Refining an antibody against an XRE family transcriptional regulator

The starting design is an antibody Fv that sits against a largely helical face of a bacterial XRE family transcriptional regulator. All structures and effects on binding described here come from computational prediction, with none measured in a laboratory.

Target sequence: MPKKPPDSPILDARYWKLMKRVAANIKRVRSERRLTQEDMLSLGFERRWFQRIESGTYSVSLPTLDRLARAFKVDVSEFFHP

Starting design: VH: EVKLLESGPGLVQPSQTLSLTCTVSGFSLDDYDVSWVRQPPGKGLEWIAAILLYGITRYNSALKSRLSINRDTSKSQVFLKMNSLQTEDTAIYFCTRPATPRQEFYWGPGTMVTVSS VL: DIQMTQSPPSLSASLGDKVTITCQASQDVSTLLAWYQQKPGKAPRQLIRYGSRLALGTPSRFSGSGSGRDFSFSISNVASEDIASYYCLQHTPKYTFGAGTKLEIK

Co-folded model of the target and the binder:
């Protein structure tokens, strides 16, 4: 299991709760597109890196979210559903 | 308006190869998955194959050795082949566009395929 | 592939009854399960998505619950228009339907 970075004033428990929500939405959208994690490799997402993204233990950047939105052919807002 | 329409041979003999076509309109095959689902007379629904974004294919494991799915995006067509037909392959064959996050599941009317000698 | 065990295979109900149908998955499918209604000679229609969410146009007398491996679908106040076969569908990367439940009104 990838570990989340240590907390800091900016990357605190509240922030990591948001990353858990984003990760859950990424997994949901991928599942709705019926793509496996293995398919993500063929789309250019390295295996361990993508596992960290979906586990919510990685601080995902906006450029990465844009890449995912393009790959899944959805709007980036899909990753922020409550 | 989203539409899907199946076409096929109707009657085929055992051991022959089934070829089905799904013609779609109202959406691009580049943007949406298409699946095939069959239903033997009086029996339940069975998913058999899908073609996804980027042309990725999925097959029902029990049927995989006999199946091939592909598409021609420019013609808005999805093709299904099934080899080595048997009488238990007799069914109505539907093509479908599964639901996306915000959009409905769509079904064609289905086409009957009878495998009989 | 994931097996879906649906029961019962058939039901006979009186108008106004509540009926319940169950599906069990061989593996955890989270909430990725839908319920379909199919009338004779027609394509299936989705009634419930994500285990419990009503699909567009589904009357509120239909309900679904469950997550993981165990799911239930209920019809309250069964009406004559509910005569149909009902199927669960798990929608992970490879779909699997339950075997179906035929509902009849006596």
């Amino acid at each position: 299991m990838p570990k989340k970075p240590p907390d800091s004033p900016i990357l605190d428990a509240r922030y990591w709760k948001l990353m858990k929500r984003v990760a859950a939405n990424i997994k949901r959208v991928r599942s709705e597109r019926r793509l496996t994690q293995e398919d993500m490799l063929s789309l250019g997402f390295e295996r361990r890196w993508f596992q960290r993204i979906e586990s919510g233990t990685y601080s995902v950047s906006l450029p990465t979210l844009d890449r995912l939105a393009r790959a899944f052919k959805v709007d980036v807002s899909e990753f922020f559903h409550p | 308006e989203v539409k899907l329409l199946e076409s096929g041979p109707g009657l085929v003999q055992p051991s022959q190869t089934l070829s089905l076509t799904c013609t779609v309109s109202g959406f691009s095959l580049d943007d949406y998955d298409v699946s095939w689902v069959r239903q033997p007379p009086g029996k339940g629904l069975e998913w058999i194959a899908a073609i996804l974004l980027y042309g990725i294919t999925r097959y029902n494991s029990a049927l995989k050795s006999r199946l091939s799915i592909n598409r021609d995006t420019s013609k808005s067509q999805v093709f299904l082949k099934m080899n080595s037909l048997q009488t238990e392959d007799t069914a109505i064959y539907f093509c479908t566009r599964p639901a996306t996050p915000r959009q409905e599941f769509y079904w064609g009317p289905g086409t009957m395929v009878t495998v009989s000698s | 592939d994931i097996q879906m065990t649906q029961s019962p295979p058939s039901l006979s109900a009186s108008l106004g009854d509540k009926v319940t149908i169950t599906c069990q998955a061989s593996q955890d499918v989270s909430t990725l399960l839908a319920w379909y209604q199919q009338k004779p000679g027609k394509a299936p229609r989705q009634l419930i998505r994500y285990g419990s969410r009503l699909a567009l146009g589904t009357p509120s007398r239909f309900s679904g619950s469950g997550s993981g491996r165990d799911f239930s679908f209920s019809i309250s106040n069964v009406a004559s228009e509910d005569i149909a076969s009902y199927y669960c569908l798990q929608h992970t990367p490879k779909y699997t339907f339950g075997a179906g439940t035929k509902l009849e009104i006596k």

Antibody residues carry H: for the heavy chain or L: for the light chain and are numbered sequentially along each. Residues without a prefix belong to the target.

At the outset, H:Asp33, H:Ser35, H:Leu52 and L:Tyr95 surround Arg34, on a target loop. CDR-H2 also extends over Asp39, Leu43 and Ala71 to Lys73, while CDR-H3 reaches Glu32, Glu78 and His81. L:Tyr50 meets Glu32 as well. Each step makes replacements in the template, meaning the best design so far.

1. Q: What does H:Leu52→Arg / H:Tyr54→Gly / L:Leu32→Ala / L:Tyr95→His do? H:Leu52 and L:Tyr95 flank Arg34, H:Tyr54 rests on Leu43 and hydrogen-bonds to the Ala71 backbone, and L:Leu32 grazes Ser31. A: The calculation strongly disfavors it, and the template stays. No reliable pose emerges. Placing a positive charge beside Arg34 and removing the H:Tyr54 ring are both plausible causes.

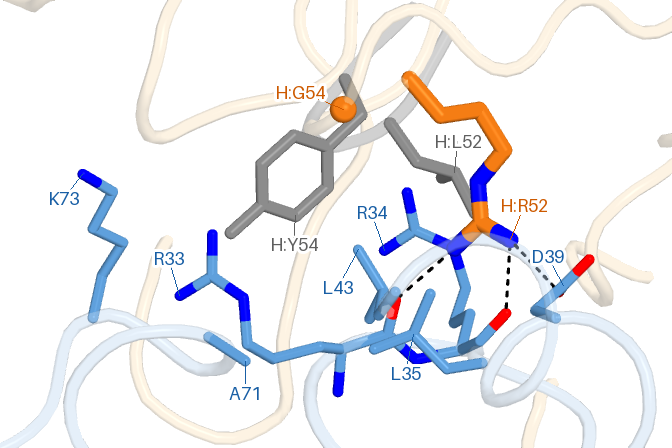
H:Leu52→Arg / H:Tyr54→Gly near Arg34, Leu43 and Ala71, with old side chains in gray, new ones in orange and target residues in blue. Dashes in these pictures mark polar contacts in a single prediction; the discussion ignores those that don't recur across predictions.

2. Q: How does H:Ile56→Tyr / L:Leu32→Thr fare? The isoleucine lies against Asp39, and the leucine brushes Ser31. A: The prediction is about level, so the template is unchanged. The tyrosine covers Leu35 as well as Asp39, while L:Thr32 makes no lasting contact. L:Thr92 picks up Ser31 and L:Pro93 leaves Thr36, so small gains and losses may cancel.

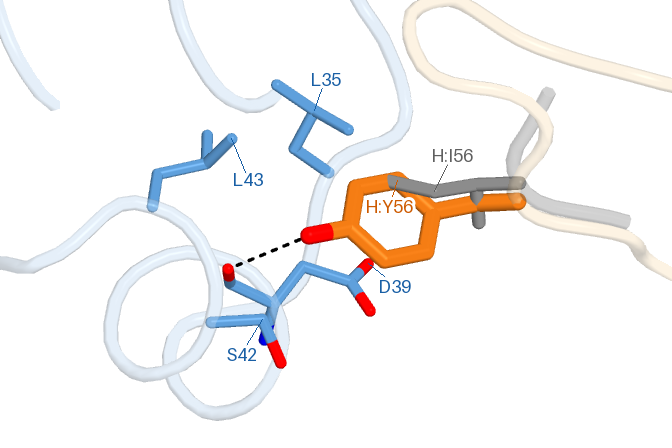
H:Ile56→Tyr with Leu35, Asp39, Ser42 and Leu43.

3. Q: What about L:Arg53→Tyr / L:His91→Gln? The arginine, in CDR-L2, has no stable target contact, and the histidine, in CDR-L3, only skims Ser31. A: This pair comes out ahead and becomes the template. The tyrosine also lacks a partner and the glutamine still skims Ser31, so the contacts do not explain the gain.

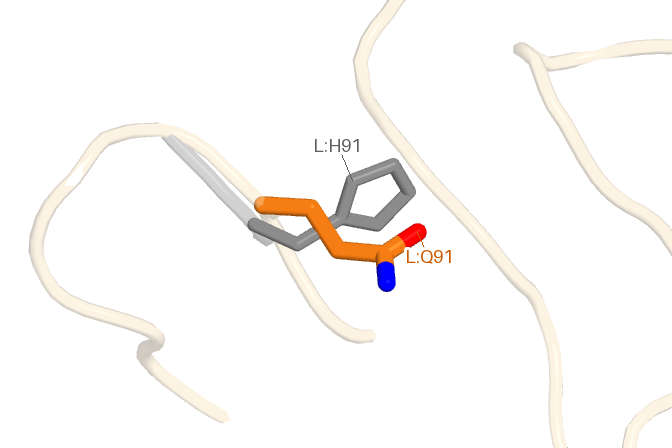
L:His91→Gln, with no target residue near enough to draw.

4. Q: What follows from H:Ser35→Tyr / H:Pro98→Gln? The CDR-H1 serine hydrogen-bonds to Arg34, which the CDR-H3 proline just reaches. A: The variant is disfavored and set aside. Its pose is uncertain, but both side chains grow near Arg34 and may crowd it.

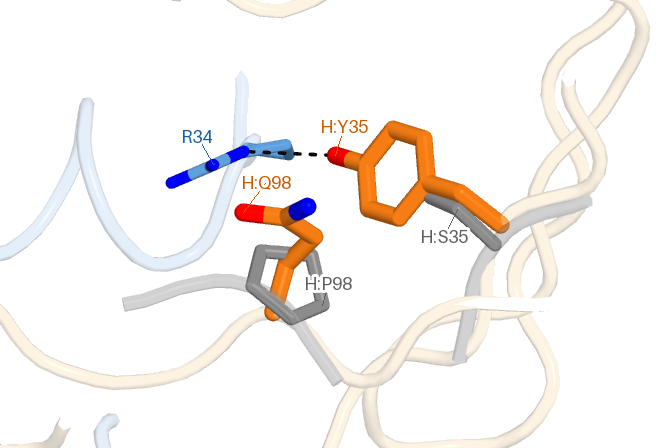
H:Ser35→Tyr / H:Pro98→Gln beside Arg34.

5. Q: Where does H:Asp33→Thr / H:Pro101→Ser land? The aspartate forms a salt bridge with Arg34, and the proline sits against Glu32 and Glu78. A: It comes out behind the template. H:Ser101 hydrogen-bonds to Arg28 and Glu32, but H:Thr33 merely rests on Arg34, and H:Arg58 loses its bond to that residue's backbone. Depriving Arg34 of its charge partner probably costs more than the new bonds return.

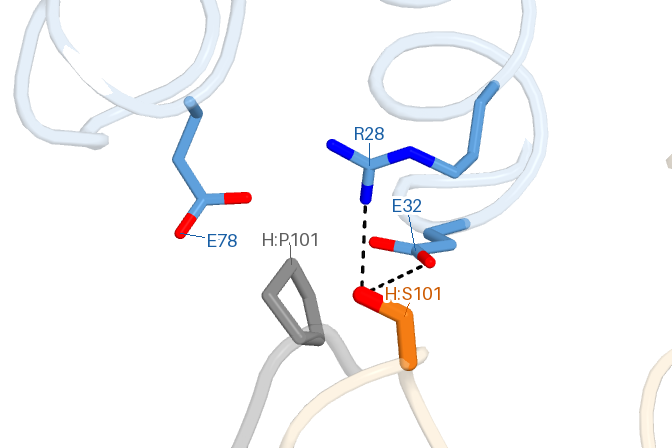
H:Pro101→Ser with Arg28, Glu32 and Glu78, the old binder overlaid on the new pose.

6. Q: What happens with H:Ser35→Tyr / L:Tyr95→Arg? Both old residues meet Arg34, the serine by a hydrogen bond and the tyrosine by packing. A: The design falls far behind in the prediction and is dropped. There is no dependable pose to inspect, though extra bulk and a like charge next to Arg34 are likely culprits.

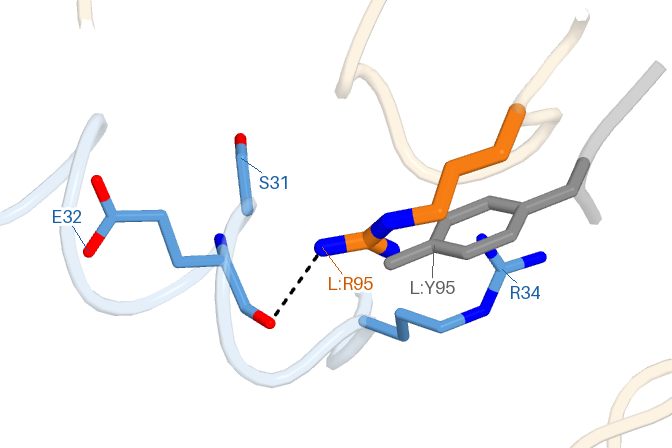
L:Tyr95→Arg with Ser31, Glu32 and Arg34.

7. Q: How does H:Pro98→Gly / L:Ser30→Asp compare? The proline grazes Arg34, and the serine, in CDR-L1, has no regular target partner. A: The calculation favors it, and both replacements carry forward. L:Asp30 forms a salt bridge with Lys27, H:Gly98 makes no lasting contact, and H:Arg102 settles against His81. The new charge pair is an appealing explanation, although a more flexible CDR-H3 could also contribute.

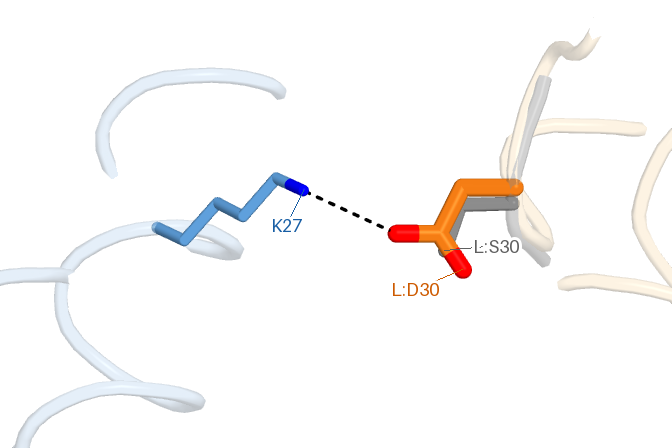
L:Ser30→Asp beside Lys27.

8. Q: What is the effect of H:Arg58→Ser / H:Arg102→His? H:Arg58 bonds to the Arg34 backbone and pairs with Asp39. H:Arg102 lies on His81 and hydrogen-bonds to it, close to the like-charged Arg28. A: This one comes out behind and is not kept. The histidine bonds to Glu78 and His81, but H:Ser58 holds nothing on the target. Serine seems too short, and lacks the charge, to do the arginine's work.

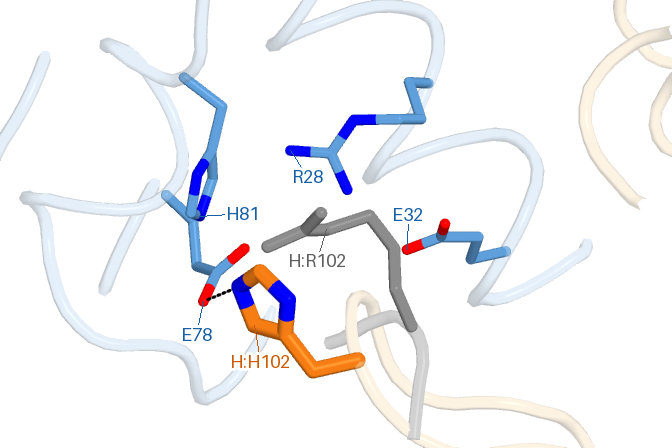
H:Arg102→His with Arg28, Glu32, Glu78 and His81.

9. Q: And H:Asp31→Gly / H:Ile56→Phe? The aspartate pairs with Lys73 and bonds to Arg33 through its backbone, while the isoleucine now only brushes Leu35 and Asp39. A: The result is roughly a tie, and the template stands. Glycine keeps the backbone bond but loses the salt bridge, and phenylalanine spreads over Leu35, Asp39 and Ser42. The changes may offset each other, or neither may matter much.

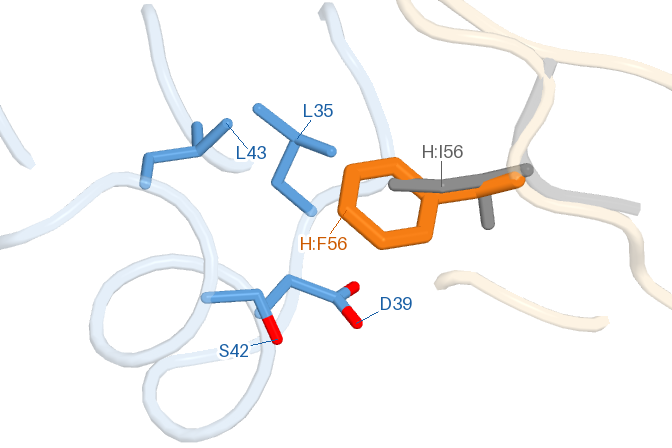
H:Ile56→Phe with Leu35, Asp39, Ser42 and Leu43.

10. Q: What does H:Arg58→Ser / H:Arg102→Glu bring? As before, H:Arg58 holds Asp39 and the Arg34 backbone, and H:Arg102 meets His81 near Arg28. A: It is heavily disfavored and discarded. H:Glu102 still bonds to His81, but puts a negative charge near Glu78. Only this residue differs from step 8, so glutamate suits the site less than histidine, probably through repulsion.

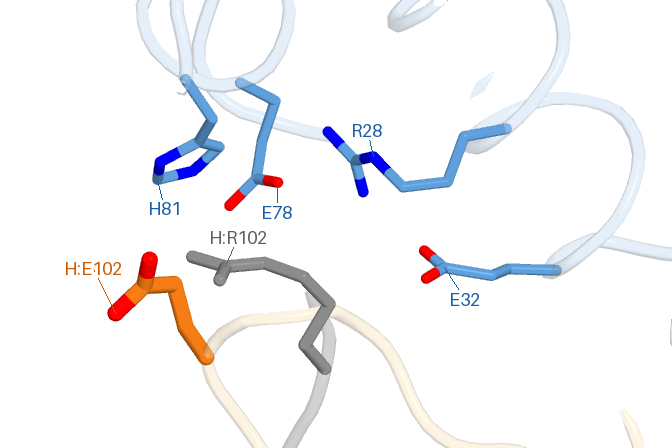
H:Arg102→Glu with Arg28, Glu32, Glu78 and His81.

11. Q: How does H:Ser35→Tyr / L:Tyr50→Met turn out? The serine bonds to Arg34, while the CDR-L2 tyrosine lies across Arg28 and Glu32 and hydrogen-bonds to the latter. A: The prediction puts it far behind the template. H:Tyr35 does bond to Arg34, and methionine keeps the packing without the Glu32 bond. However, H:Pro101 leaves Glu78 and L:Pro93 leaves Arg34, suggesting that the larger ring fits only by disturbing the interface.

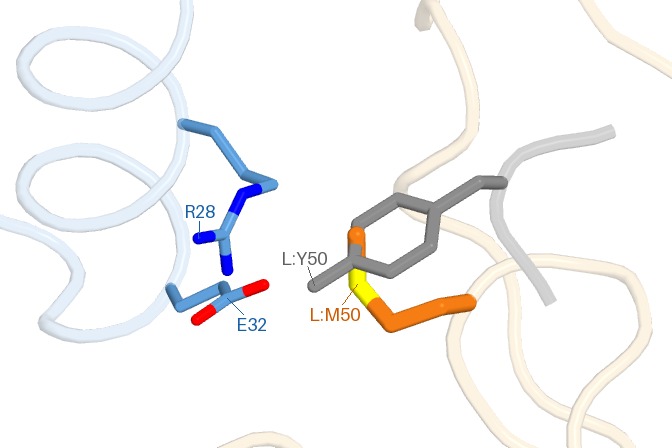
L:Tyr50→Met with Arg28 and Glu32.

12. Q: What comes of H:Ala50→Ile / L:Tyr50→Trp? The CDR-H2 alanine just reaches Arg34, and the tyrosine contacts Arg28 and Glu32. A: The calculation disfavors the pair, leaving the template in place. Tryptophan preserves the tyrosine's contacts and adds Ser31. Isoleucine presses on Arg34, which loses its contacts with H:Ser35 and L:Pro93, so crowding is again a possible cause.

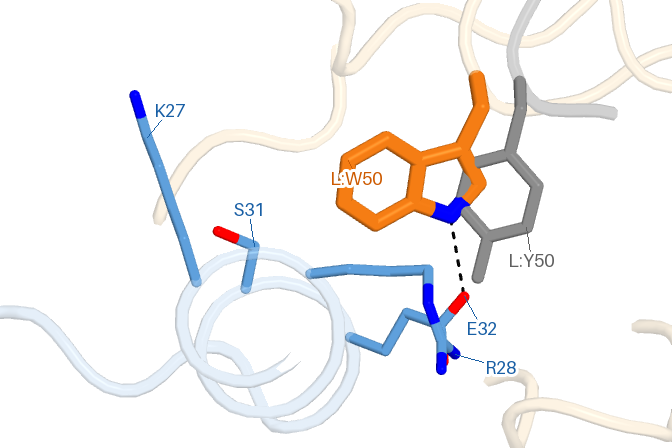
L:Tyr50→Trp with Lys27, Arg28, Ser31 and Glu32.

13. Q: What about H:Asp33→Ile / H:Pro101→Ser / H:Phe105→Pro / L:Tyr95→Glu? H:Asp33 pairs with Arg34, L:Tyr95 leans on it, H:Pro101 touches Glu78, and H:Phe105 has no stable target contact. A: The combination comes out ahead and is the new template. L:Glu95 now supplies the salt bridge to Arg34, H:Ile33 lies against Arg33 and Arg34, and H:Ser101 bonds to Arg28 and Glu32. H:Asp31 and H:Ser35 lose their bonds to the target. Unlike in step 5, Arg34 keeps an acidic partner, which may explain the difference, though no replacement is tested alone.

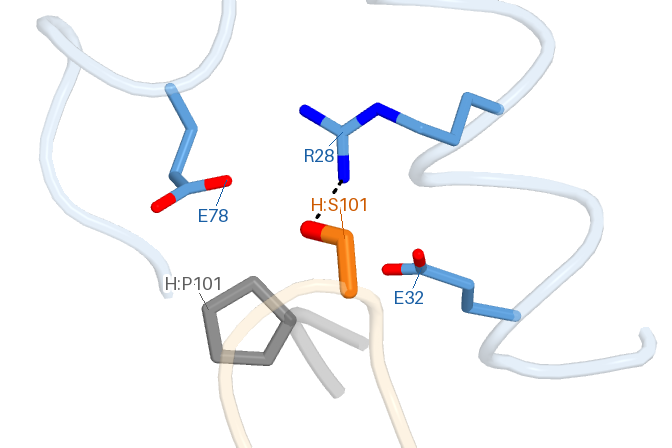
H:Pro101→Ser near Arg28, Glu32 and Glu78, with the old binder superimposed on the new pose.

14. Q: How does H:Asp31→Leu / L:Tyr50→Ile fare? The aspartate now only grazes Lys73, while the tyrosine rests on Glu32 and bonds to it. A: It is disfavored by a wide margin and dropped. Leucine touches Lys73, but isoleucine finds no lasting contact, and the pose shifts. A short, branched side chain may lack the reach needed at L:50.

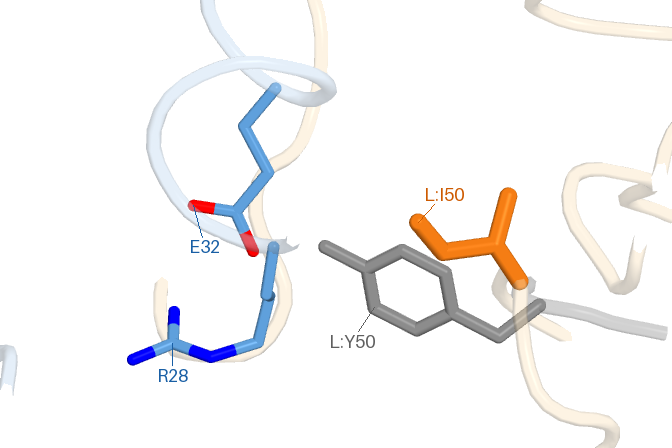
L:Tyr50→Ile with Arg28 and Glu32.

15. Q: Where does H:Asp30→Trp / H:Leu52→Phe / L:Tyr50→Lys / L:Gln91→Trp land? H:Asp30 skims Lys73, H:Leu52 and L:Gln91 border Arg34, and L:Tyr50 bonds to Glu32. A: It comes out far behind, so the template holds. No trustworthy pose is found. Large rings might squeeze Arg34, and the lysine might be repelled by Arg28.

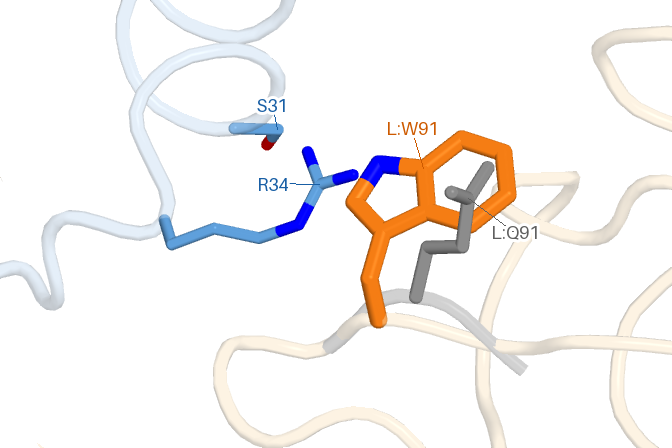
L:Gln91→Trp with Ser31 and Arg34, the variant overlaid on the earlier design's pose.

16. Q: What does H:Ala99→Gly / L:Thr31→Arg do? Neither old residue, in CDR-H3 and CDR-L1 respectively, has a consistent target contact. A: The pair is favored by the calculation and joins the template. Glycine brushes Arg34, and arginine finds no partner. Elsewhere, H:Asp31 regains its salt bridge with Lys73 and H:Ser101 adds a bond to Glu32, which L:Tyr50 releases. The benefit is probably indirect, perhaps from the loops resettling.

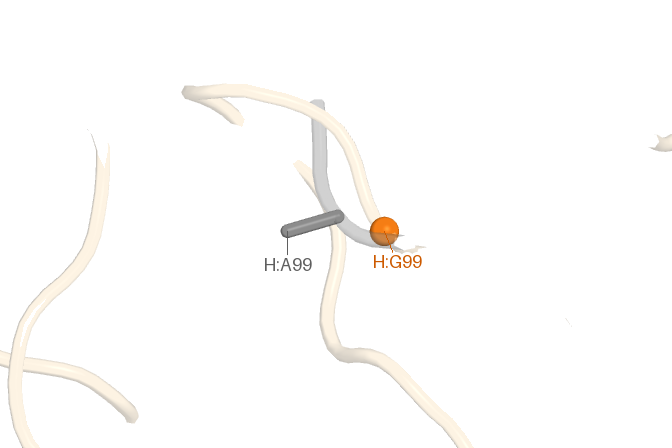
H:Ala99→Gly, with no target residue close enough to show.

17. Q: What happens with H:Thr100→Asn / L:Asp30→Trp? The threonine sits against Glu32, and the aspartate now touches Lys27 only lightly. A: The variant comes out behind and is not kept. Asparagine stays on Glu32, and tryptophan lies over Lys27 and Arg28. This basic patch may prefer a nearby negative charge to extra packing, though the asparagine could share the blame.

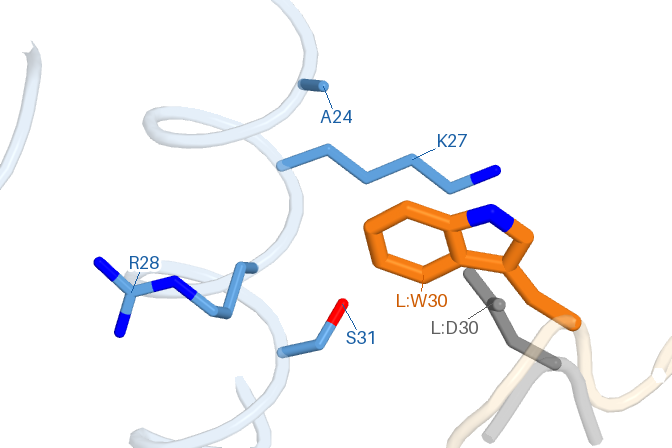
L:Asp30→Trp with Ala24, Lys27, Arg28 and Ser31.

The best design overall is the template from step 16, which combines the replacements of steps 3, 7, 13 and 16. It comes out far ahead of the start in the prediction, with a confidently modelled interface.

Final design: VH: EVKLLESGPGLVQPSQTLSLTCTVSGFSLDDYIVSWVRQPPGKGLEWIAAILLYGITRYNSALKSRLSINRDTSKSQVFLKMNSLQTEDTAIYFCTRGGTSRQEPYWGPGTMVTVSS VL: DIQMTQSPPSLSASLGDKVTITCQASQDVDRLLAWYQQKPGKAPRQLIRYGSYLALGTPSRFSGSGSGRDFSFSISNVASEDIASYYCLQQTPKETFGAGTKLEIK

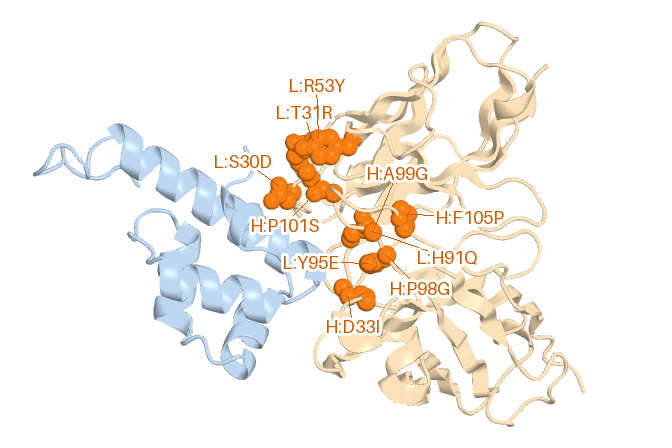
The whole final complex, with the target in pale blue, the binder in pale orange and side chains that differ from the start as orange spheres.

So what does this target want from a binder? Above all, the predictions favor a snug site for Arg34 with an acidic partner, supplied by H:Asp33 at the start and L:Glu95 at the end. H:Ile33, H:Leu52, L:Gln91 and L:Pro93 line that site. Beside it, the favored designs keep a long, positive H:Arg58 that spans the Arg34 backbone and Asp39.

Farther out, they keep hydrophobic H:Leu53 and aromatic H:Tyr54 over Leu43 and Ala71 to Lys73, with acidic H:Asp31 near Lys73 and L:Asp30 near Lys27. Small, polar H:Ser101 bonds to Glu32, and H:Arg102 serves Glu78 and His81. Tyrosine remains the best-supported choice at L:50, although it ends up resting on Arg28 and its bond to Glu32 appears dispensable.

The predictions disfavor designs that add positive charge or large rings around Arg34, add bulk at H:35 or H:50, or place an acid beside Glu78. Extra aromatic packing at H:56 brings no clear gain. Because the replacements come in groups, most of these preferences are inferred from patterns across steps.